The target is a PTS EIIB type-3 domain-containing protein from Bacilli.

Target sequence: MANILLCCNEGMSTSFLVKKMQEVADANGLKVKIWAVSEPKVDTESKEADVVLLGPQIAFMRDTIAERLGTRIPVQAINAEDFGRLNASKILKEGLMLIRKNREEKGE

Starting nanobody, numbered sequentially along its chain: EVKLVESGGGLVQPGGSLRLSCAASGSISSLFATGWYRQTPGKQRDLVADITRSGYINYGDSVKGRFTISRDNTKNTVYLQMNSLKPEDTAVYYCYGSKNQIDRYWGQGTQVTVSS

The predicted pose of the binder on its target:
Amino acid sequence: MANILLCCNEGMSTSFLVKKMQEVADANGLKVKIWAVSEPKVDTESKEADVVLLGPQIAFMRDTIAERLGTRIPVQAINAEDFGRLNASKILKEGLMLIRKNREEKGE
Amino acid sequence: EVKLVESGGGLVQPGGSLRLSCAASGSISSLFATGWYRQTPGKQRDLVADITRSGYINYGDSVKGRFTISRDNTKNTVYLQMNSLKPEDTAVYYCYGSKNQIDRYWGQGTQVTVSS
Repeated sequence: MANILLCCNEGMSTSFLVKKMQEVADANGLKVKIWAVSEPKVDTESKEADVVLLGPQIAFMRDTIAERLGTRIPVQAINAEDFGRLNASKILKEGLMLIRKNREEKGE
Repeated sequence: EVKLVESGGGLVQPGGSLRLSCAASGSISSLFATGWYRQTPGKQRDLVADITRSGYINYGDSVKGRFTISRDNTKNTVYLQMNSLKPEDTAVYYCYGSKNQIDRYWGQGTQVTVSS
């Protein structure tokens, strides 16, 4: 099971992306949980996440958020073009790759 | 490249205390984070504590309130004060530094055993 947390200030656009990413995961038989929160909730919600993906509107906060969360959870900004095009497959793949690499570095 | 050397492990009775030290060969202020993971046989490494470059501190749930991480940048050293030790804390404790959130440099590990 991979837990993917999206963080964006725009709930409606993020809701569509979450739905499309879940559809891609289901179609490929992947066991994932995907949900979205606004930035003020990211510290609390990330406790149950394996990766945090930031919408492009808050990408400038990536380093600050990553510093707050430490090394347990990778934090990455979503490419603005992929976000705008709702390229759910690419965004999901990149999130899963970050989870896999972090687990490998932790000895999993 | 940063080299990390742990010290301070050993055998201690339940309820006791230990202080681990981790000396770095390079500047720890240039790393994204430094800290400690621990591992029991057959299990993955679990976060004990880390401290980021800006000073944010994260603890694992099982050690929060009992362990304290600190850093001395002038000595390039990270410390883990472990109080109220329990048998469940028995593990190899690894110091680590990371250049980003994912890539980590690991020390050799130091054994901590909590037993009567």

All structures and binding effects described here are computed; none has been measured.

What does p.Tyr96Phe do to the starting nanobody? Tyr96, in the CDR3 loop, rests against the target's Thr71 and hydrogen-bonds to it. The mutation is computed to be strongly favorable, and this candidate becomes the incumbent, the best design so far. Phe96 keeps the packing, while the binder's framework adds contacts: Tyr37 bonds to Thr71, and Arg45 lies against target Lys106 with a backbone-to-backbone hydrogen bond. Removing the hydroxyl may let this face of the nanobody settle more comfortably.

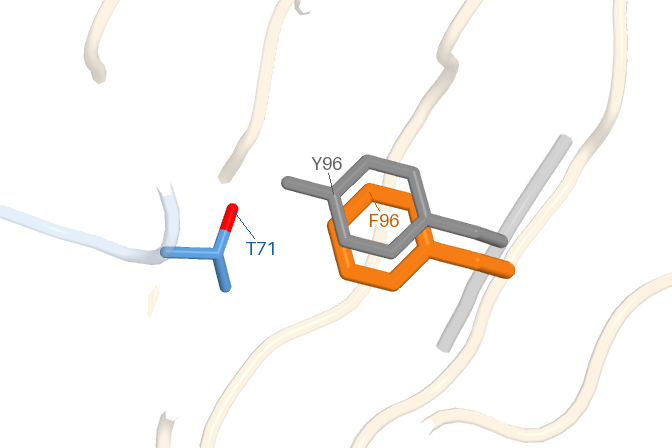
The p.Tyr96Phe mutation, with the old side chain in gray, the new one in orange and target Thr71 in blue. Throughout, dashed lines are the polar contacts of just the one model drawn; the text follows the consensus of the predictions, so the two can differ.

How does the new incumbent respond to p.Ser54Gly? Ser54, in CDR2, hydrogen-bonds to target Glu67 through its backbone. The change is predicted to be neutral and is not kept. Glycine makes the same backbone bond, which probably explains the tolerance, although the binder's Thr52 loses its bond to the Glu67 backbone.

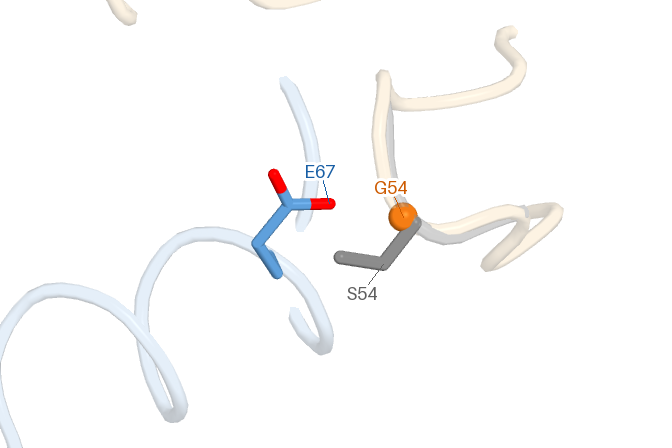
The p.Ser54Gly mutation beside target Glu67.

What about p.Thr52Ser, which removes a methyl group in CDR2? Thr52 sits against target Glu67 and bonds to its side chain and backbone. Predicted binding is stronger, and the candidate takes over as incumbent. Ser52 keeps the packing and side-chain bond but gives up the backbone bond, and neighboring Ser54 adds a side-chain bond to Glu67. The binder's Phe32 and Gln101 lose contact with target Gly70. A smaller residue that keeps the hydroxyl plausibly lets the loop close better around the glutamate.

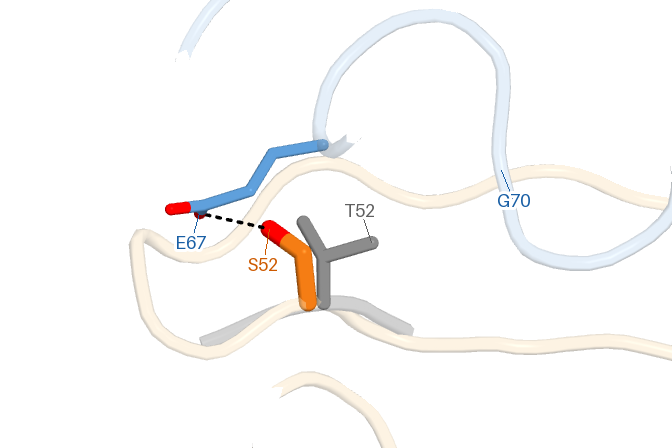
The p.Thr52Ser mutation with target Glu67 and Gly70.

How does an aromatic ring fare in p.Asn58Tyr? Asn58, also in CDR2, hydrogen-bonds to the backbone of target Arg68, near the end of a helix. The mutation is predicted to be highly deleterious. Tyr58 loses that bond and leans on target Arg72 instead, while the binder's Tyr37 loses a bond to target Thr71 and its Asp50 stops packing there. Accommodating the ring may disturb the neighboring grip on the target's loop.

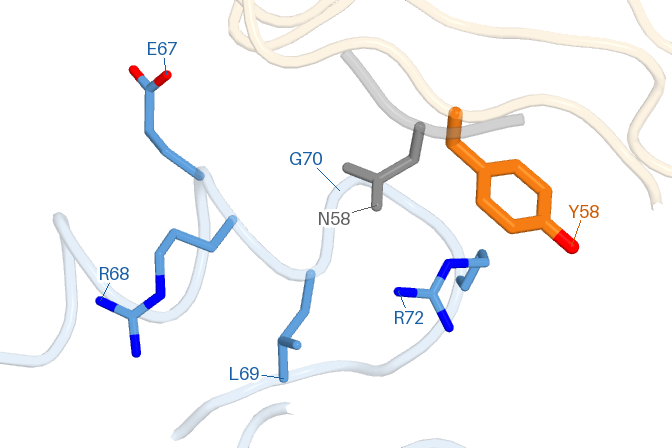
The p.Asn58Tyr mutation with target Arg68, Arg72 and nearby residues.

How is tyrosine received elsewhere in CDR2, as p.Ser54Tyr? In the incumbent, Ser54 bonds to target Glu67 through backbone and side chain alike. This candidate is computed to be unfavorable. Tyr54 retains the backbone bond but replaces the side-chain bond with packing, and a bulky ring is probably a poor companion for the charged glutamate.

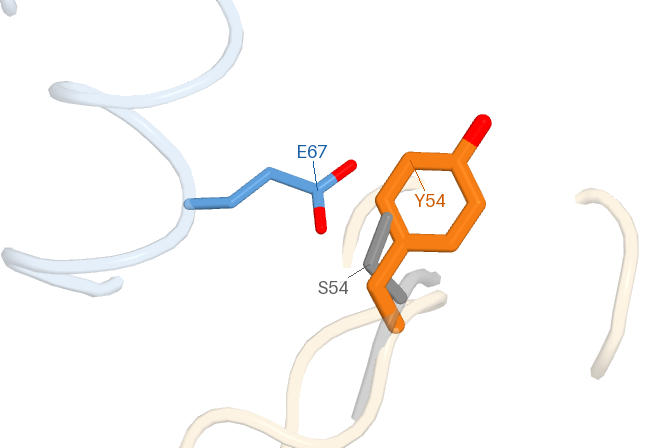
The p.Ser54Tyr mutation next to target Glu67.

What happens when p.Phe96Trp enlarges the ring in CDR3? Phe96 lies against target Thr71. Predicted binding is much weaker, so phenylalanine stays. The complex cannot be modelled reliably, leaving no new contacts to interpret. Tryptophan may simply be too large for the space beside Thr71.

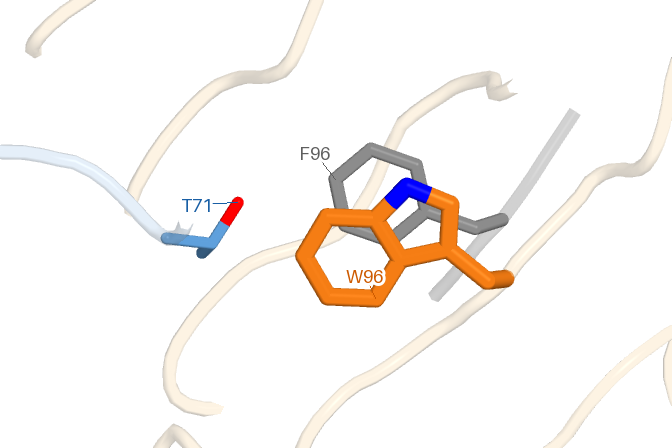
The p.Phe96Trp mutation with target Thr71.

What comes of trading a hydroxyl for an amide with p.Ser52Asn? Ser52 touches target Glu67 and bonds to its side chain. The trade is computed to be strongly unfavorable. Asn52 still touches the glutamate but bonds to its backbone instead, and the binder's Ser54 loses its own backbone bond to Glu67. The longer side chain seems to upset the loop's hydrogen-bond geometry despite being polar.

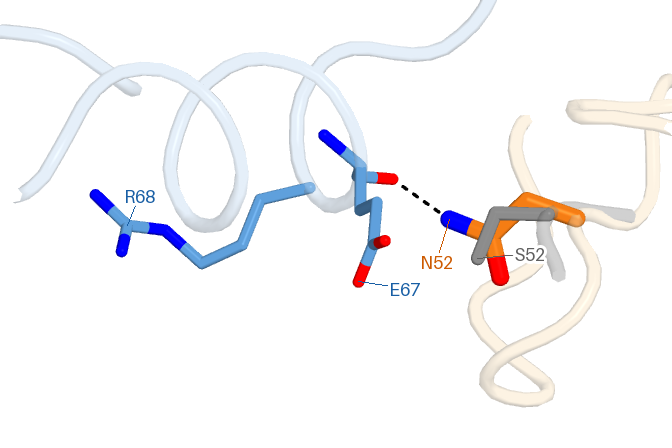
The p.Ser52Asn mutation with target Glu67 and Arg68.

And if p.Ser52Gly removes that side chain altogether? This takes away the hydroxyl that bonds to target Glu67. The mutation is predicted to be deleterious. Gly52 makes no lasting contact with the target, and the backbone bond from binder Ser54 to Glu67 disappears again. Serine likely both holds the glutamate and helps position the adjoining turn.

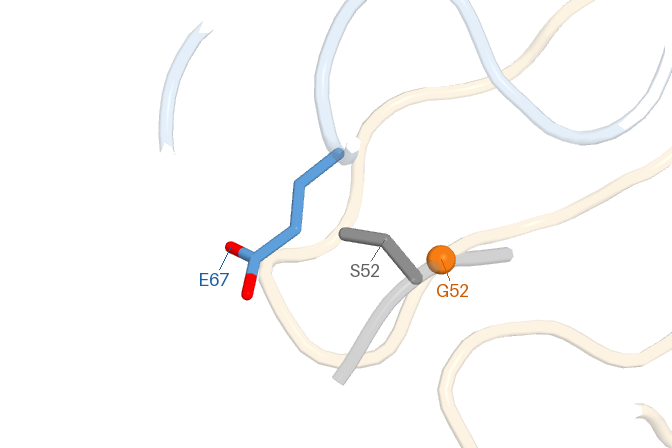
The p.Ser52Gly mutation beside target Glu67.

How does a flexible, nonpolar side chain do in p.Ser52Met? The serine it replaces contacts only target Glu67. Predicted binding is weaker. Met52 spreads across target Glu67, Gly70 and Thr71, and binder Ile102 meets target Asn102. However, the serine's hydrogen bond is gone, as is the one from binder Asn58 to target Arg68. The extra packing apparently does not repay those polar losses.

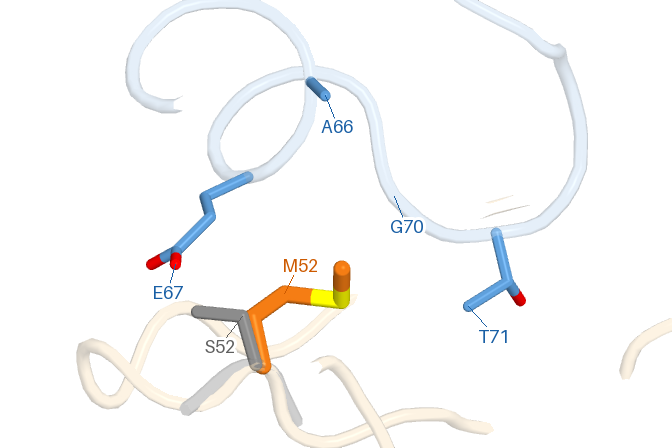
The p.Ser52Met mutation among target Ala66, Glu67, Gly70 and Thr71.

What follows when p.Asp103Thr removes a charge? Asp103, in CDR3, sits close to the target's Glu105, which is also negative. The change is predicted to be neutral, and the incumbent stands. Thr103 only grazes Glu105, and binder Gln101 loses its bond to the backbone of target Val75. Relief from repulsion might be offset by that loss, or neither may matter much.

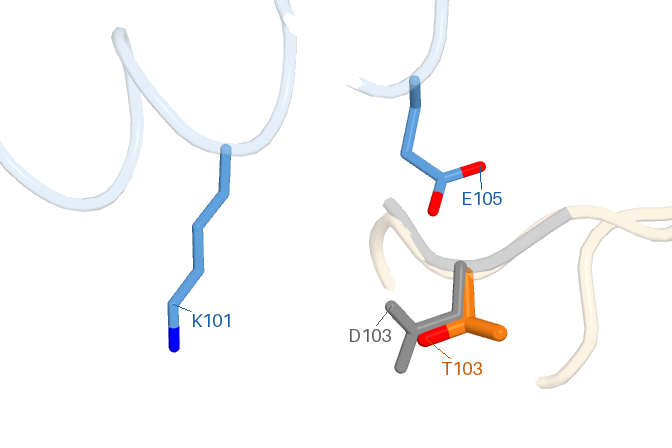
The p.Asp103Thr mutation with target Lys101 and Glu105.

What is the effect of p.Asn58Gly? It removes the amide that bonds to the backbone of target Arg68. The candidate is computed to be unfavorable. Gly58 has no persistent partner on the target, and the other contacts are unchanged. This suggests that the asparagine's bond is useful in itself, though glycine's flexibility could also contribute.

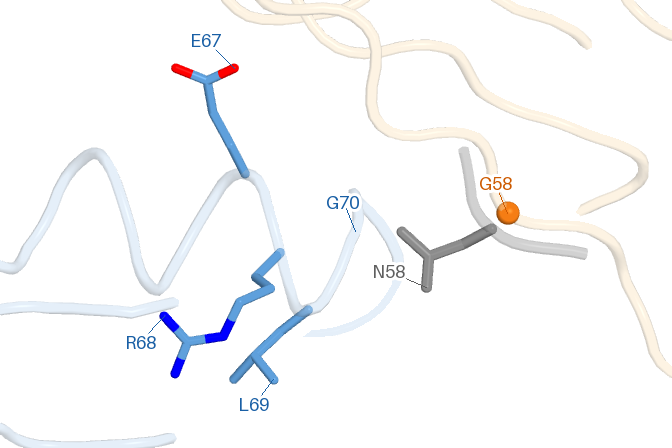
The p.Asn58Gly mutation facing target Glu67 through Gly70.

How do p.Ala33Asp, p.Asn58Lys and p.Tyr59Phe behave together? Ala33, in CDR1, just brushes target Thr71, Asn58 bonds to the target's Arg68 backbone, and its CDR2 neighbor Tyr59 has no regular contact. The combination is predicted to be highly deleterious. No trustworthy bound arrangement emerges. Losing the asparagine and placing new charges at the interface are plausible costs, but the effect cannot be assigned to any one mutation.

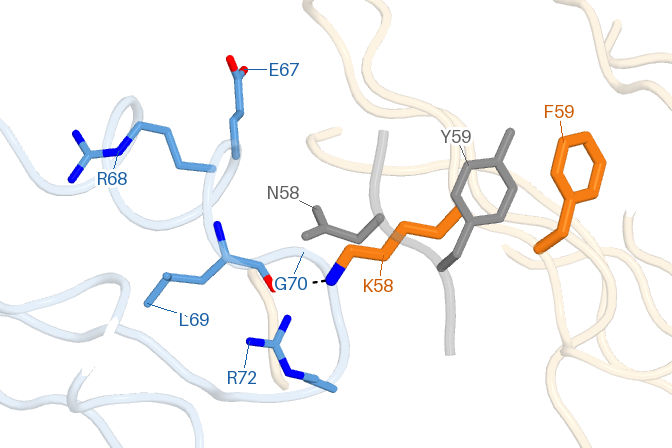
The p.Asn58Lys and p.Tyr59Phe mutations with target Glu67 through Gly70 and Arg72.

Where does a small, branched side chain lead in p.Ser52Val? Ser52 lies against target Glu67 and offers it a hydrogen bond. Predicted binding is weaker, and serine is retained. Val52 still touches the glutamate but cannot bond to it through its side chain, and binder Ser54 loses both of its bonds to the same residue. The binder's Phe32 and Gln101 regain target Gly70, while its Asp50 stops packing against target Thr71. Methyl groups in place of a hydroxyl probably unsettle the polar cradle around Glu67.

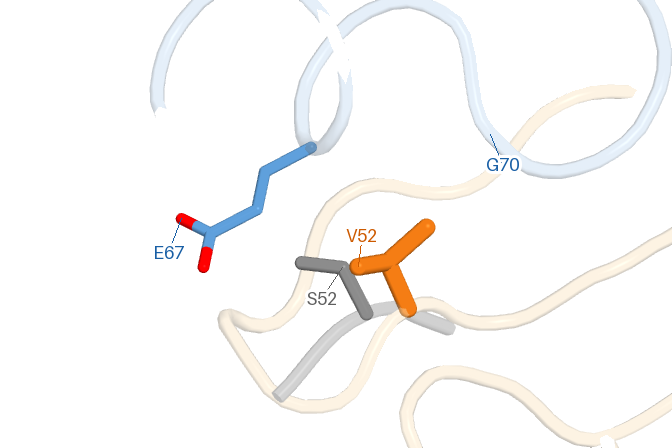
The p.Ser52Val mutation with target Glu67 and Gly70.

What about combining p.Ser54Gly, p.Phe96Tyr and p.Ser98Ile? Ser54 bonds to target Glu67, Phe96 rests on target Thr71, and Ser98, in CDR3, does not consistently reach the target. Predicted binding is stronger, and all three mutations pass into the new incumbent. Gly54 keeps the backbone bond to Glu67, while Ile98 joins Tyr96 against Thr71. The restored tyrosine does not regain its original hydrogen bond.

Elsewhere, binder Phe32 reaches target Asp63, binder Asp50 meets target Gly70, and binder Tyr37 bonds to target Lys106. The binder's Gln101 gives up its bond to target Arg62 and its packing against target Pro74 and Val75. Added nonpolar cover for Thr71 is an attractive explanation, since glycine at 54 was neutral earlier and phenylalanine outdid tyrosine at 96. Those comparisons had different backgrounds, however, and no candidate isolates Ile98.

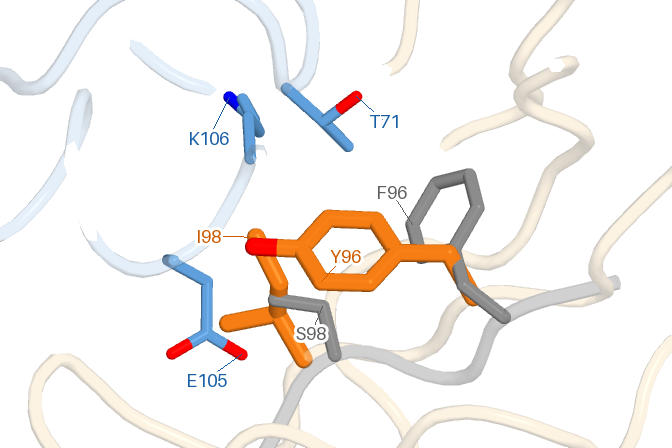
The p.Phe96Tyr and p.Ser98Ile mutations with target Thr71, Glu105 and Lys106.

What does p.Asn58Phe do in this new background? Asn58 still holds the backbone of target Arg68 by a hydrogen bond. The mutation is computed to be strongly unfavorable. The nanobody's placement becomes too uncertain for contacts to explain the result. Phenylalanine cannot replace the amide's bond, and since both rings tried alone here cost more than glycine did, bulk is likely an additional penalty.

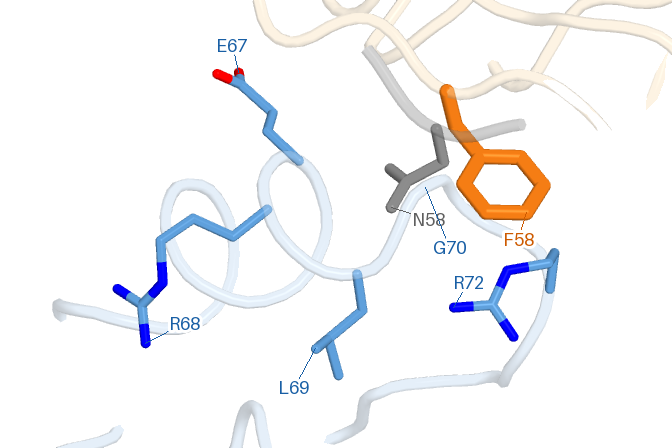
The p.Asn58Phe mutation with target Glu67 through Gly70 and Arg72.

How does CDR1 take an added hydroxyl in p.Phe32Tyr? Phe32 lies along the target's helix, against Asp63, Ala66 and Glu67. The change is predicted to be deleterious. Tyr32 bonds to the backbone of all three residues and still packs against Ala66 and Glu67, while binder Gln101 recovers its bond to target Arg62. These gains do not account for the outcome. One possibility is that the hydroxyl pays more to leave water than it earns from a helix backbone that is already hydrogen-bonded.

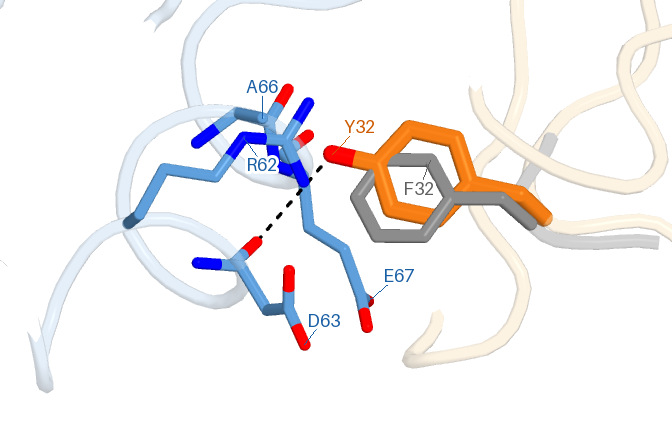
The p.Phe32Tyr mutation with target Arg62, Asp63, Ala66 and Glu67.

What is the joint effect of p.Phe32Pro, p.Asn58His and p.Ile98Leu? Phe32 covers target Asp63, Ala66 and Glu67, Asn58 bonds to the backbone of target Arg68, and Ile98 presses against target Thr71. Predicted binding is much weaker. His58 preserves the backbone bond and adds packing along target Arg68, Leu69 and Gly70, and Leu98 still meets Thr71. Pro32, however, no longer engages the target, and binder Tyr37 loses its bonds to target Thr71 and Lys106, even as CDR3 picks up contacts. The missing ring and the loosened Tyr37 are plausible causes, though the three mutations cannot be separated.

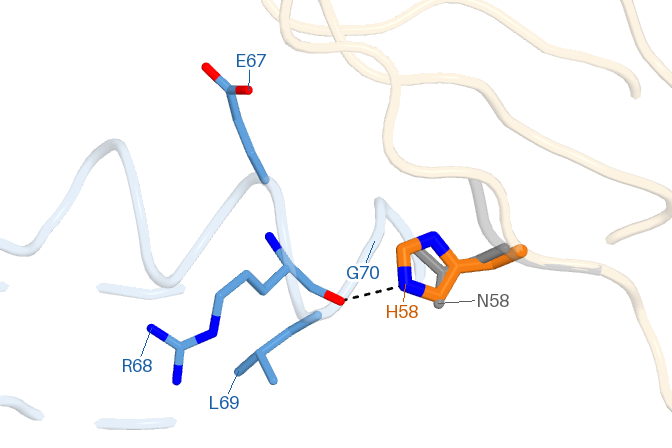
The p.Asn58His mutation with target Glu67, Arg68, Leu69 and Gly70.

How does a candidate carrying p.Phe32Trp, p.Ser52Gly and p.Ile102Val compare? Phe32 rests on the target's helix, Ser52 bonds to target Glu67, and Ile102, in CDR3, has no consistent partner in the incumbent. The set is predicted to be highly deleterious. Trp32 extends the helix contact to target Arg62, Gly52 only skims Glu67, and Val102 stays out of contact. Some packing appears elsewhere, but binder Gly54 loses its backbone bond to Glu67 and binder Tyr56 no longer lies against it. This echoes p.Ser52Gly alone, so a looser hold on the glutamate probably contributes, although the other mutations may share the cost.

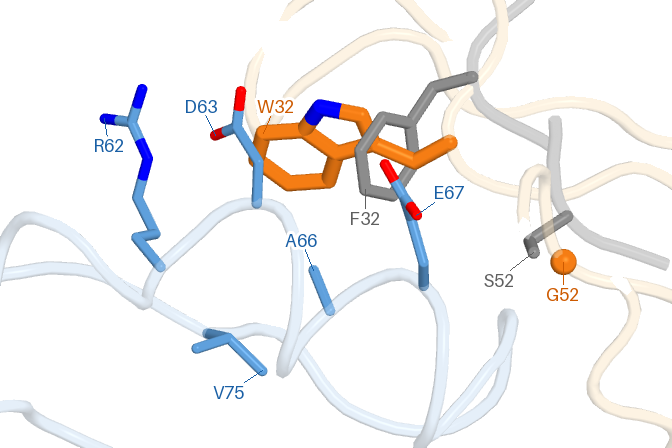
The p.Phe32Trp and p.Ser52Gly mutations with target Arg62, Asp63, Ala66, Glu67 and Val75.

What happens with a ring in place of the serine, as p.Ser52Phe? Ser52 packs against target Glu67 and hydrogen-bonds to its side chain. The mutation is computed to be strongly unfavorable, and the incumbent is unchanged. There is no dependable model of the complex from which to read contacts. A large, rigid side chain without a hydroxyl likely both crowds the loop and deprives the glutamate of a partner.

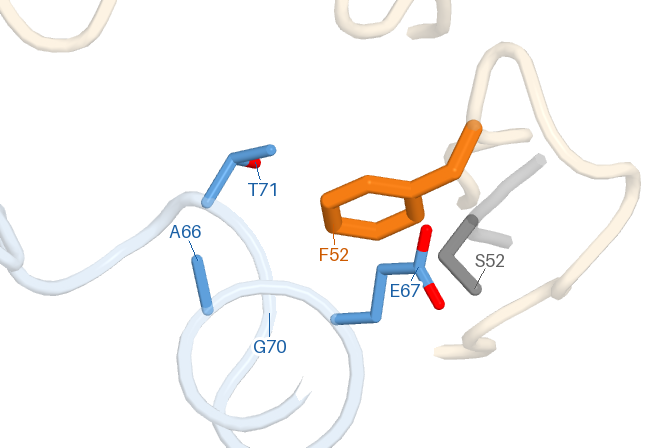
The p.Ser52Phe mutation with target Ala66, Glu67, Gly70 and Thr71.

The best design overall is the candidate that combines p.Ser54Gly, p.Phe96Tyr and p.Ser98Ile with the earlier p.Thr52Ser. Because position 96 returns to tyrosine, it differs from the start only at Ser52, Gly54 and Ile98. Its predicted binding is much stronger than the starting nanobody's, and its interface is modelled with confidence.

Final sequence: EVKLVESGGGLVQPGGSLRLSCAASGSISSLFATGWYRQTPGKQRDLVADISRGGYINYGDSVKGRFTISRDNTKNTVYLQMNSLKPEDTAVYYCYGIKNQIDRYWGQGTQVTVSS

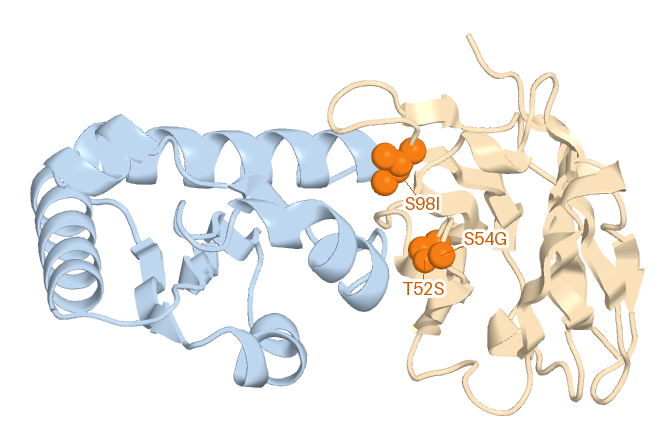
The final complex, with the target in pale blue, the binder in pale orange and the side chains that differ from the start as orange spheres.

The predictions favor a binder that holds the end of the target's helix at Glu67 and Arg68, together with the following loop at Thr71. Around Glu67, they prefer small residues. Serine is the best option tried at binder position 52, ahead of threonine, while glycine, asparagine, valine, methionine and phenylalanine all weaken predicted binding. Position 54 bonds through its backbone and accepts glycine or serine better than tyrosine. At position 58, the predictions favor asparagine, bonded to the backbone of target Arg68.

Against target Thr71, they favor phenylalanine or tyrosine at binder position 96, with tyrosine accompanied by Ile98 in the best design. Phenylalanine is the preferred residue at position 32, lying along the helix. Binder Tyr37 and Asp50 supply modelled hydrogen bonds to Thr71, and Tyr37, Arg45 and Trp106 meet the target around Glu105 and Lys106, though no mutation tests these binder residues.

The changes to avoid, by these predictions, are bulky residues at binder positions 52, 54 and 58, glycine at 52 or 58, tryptophan at 96 and tyrosine at 32. Extra contacts alone do not reliably strengthen predicted binding. This target appears to reward compact polar partners for Glu67 and the Arg68 backbone, with moderately sized side chains packed around Thr71.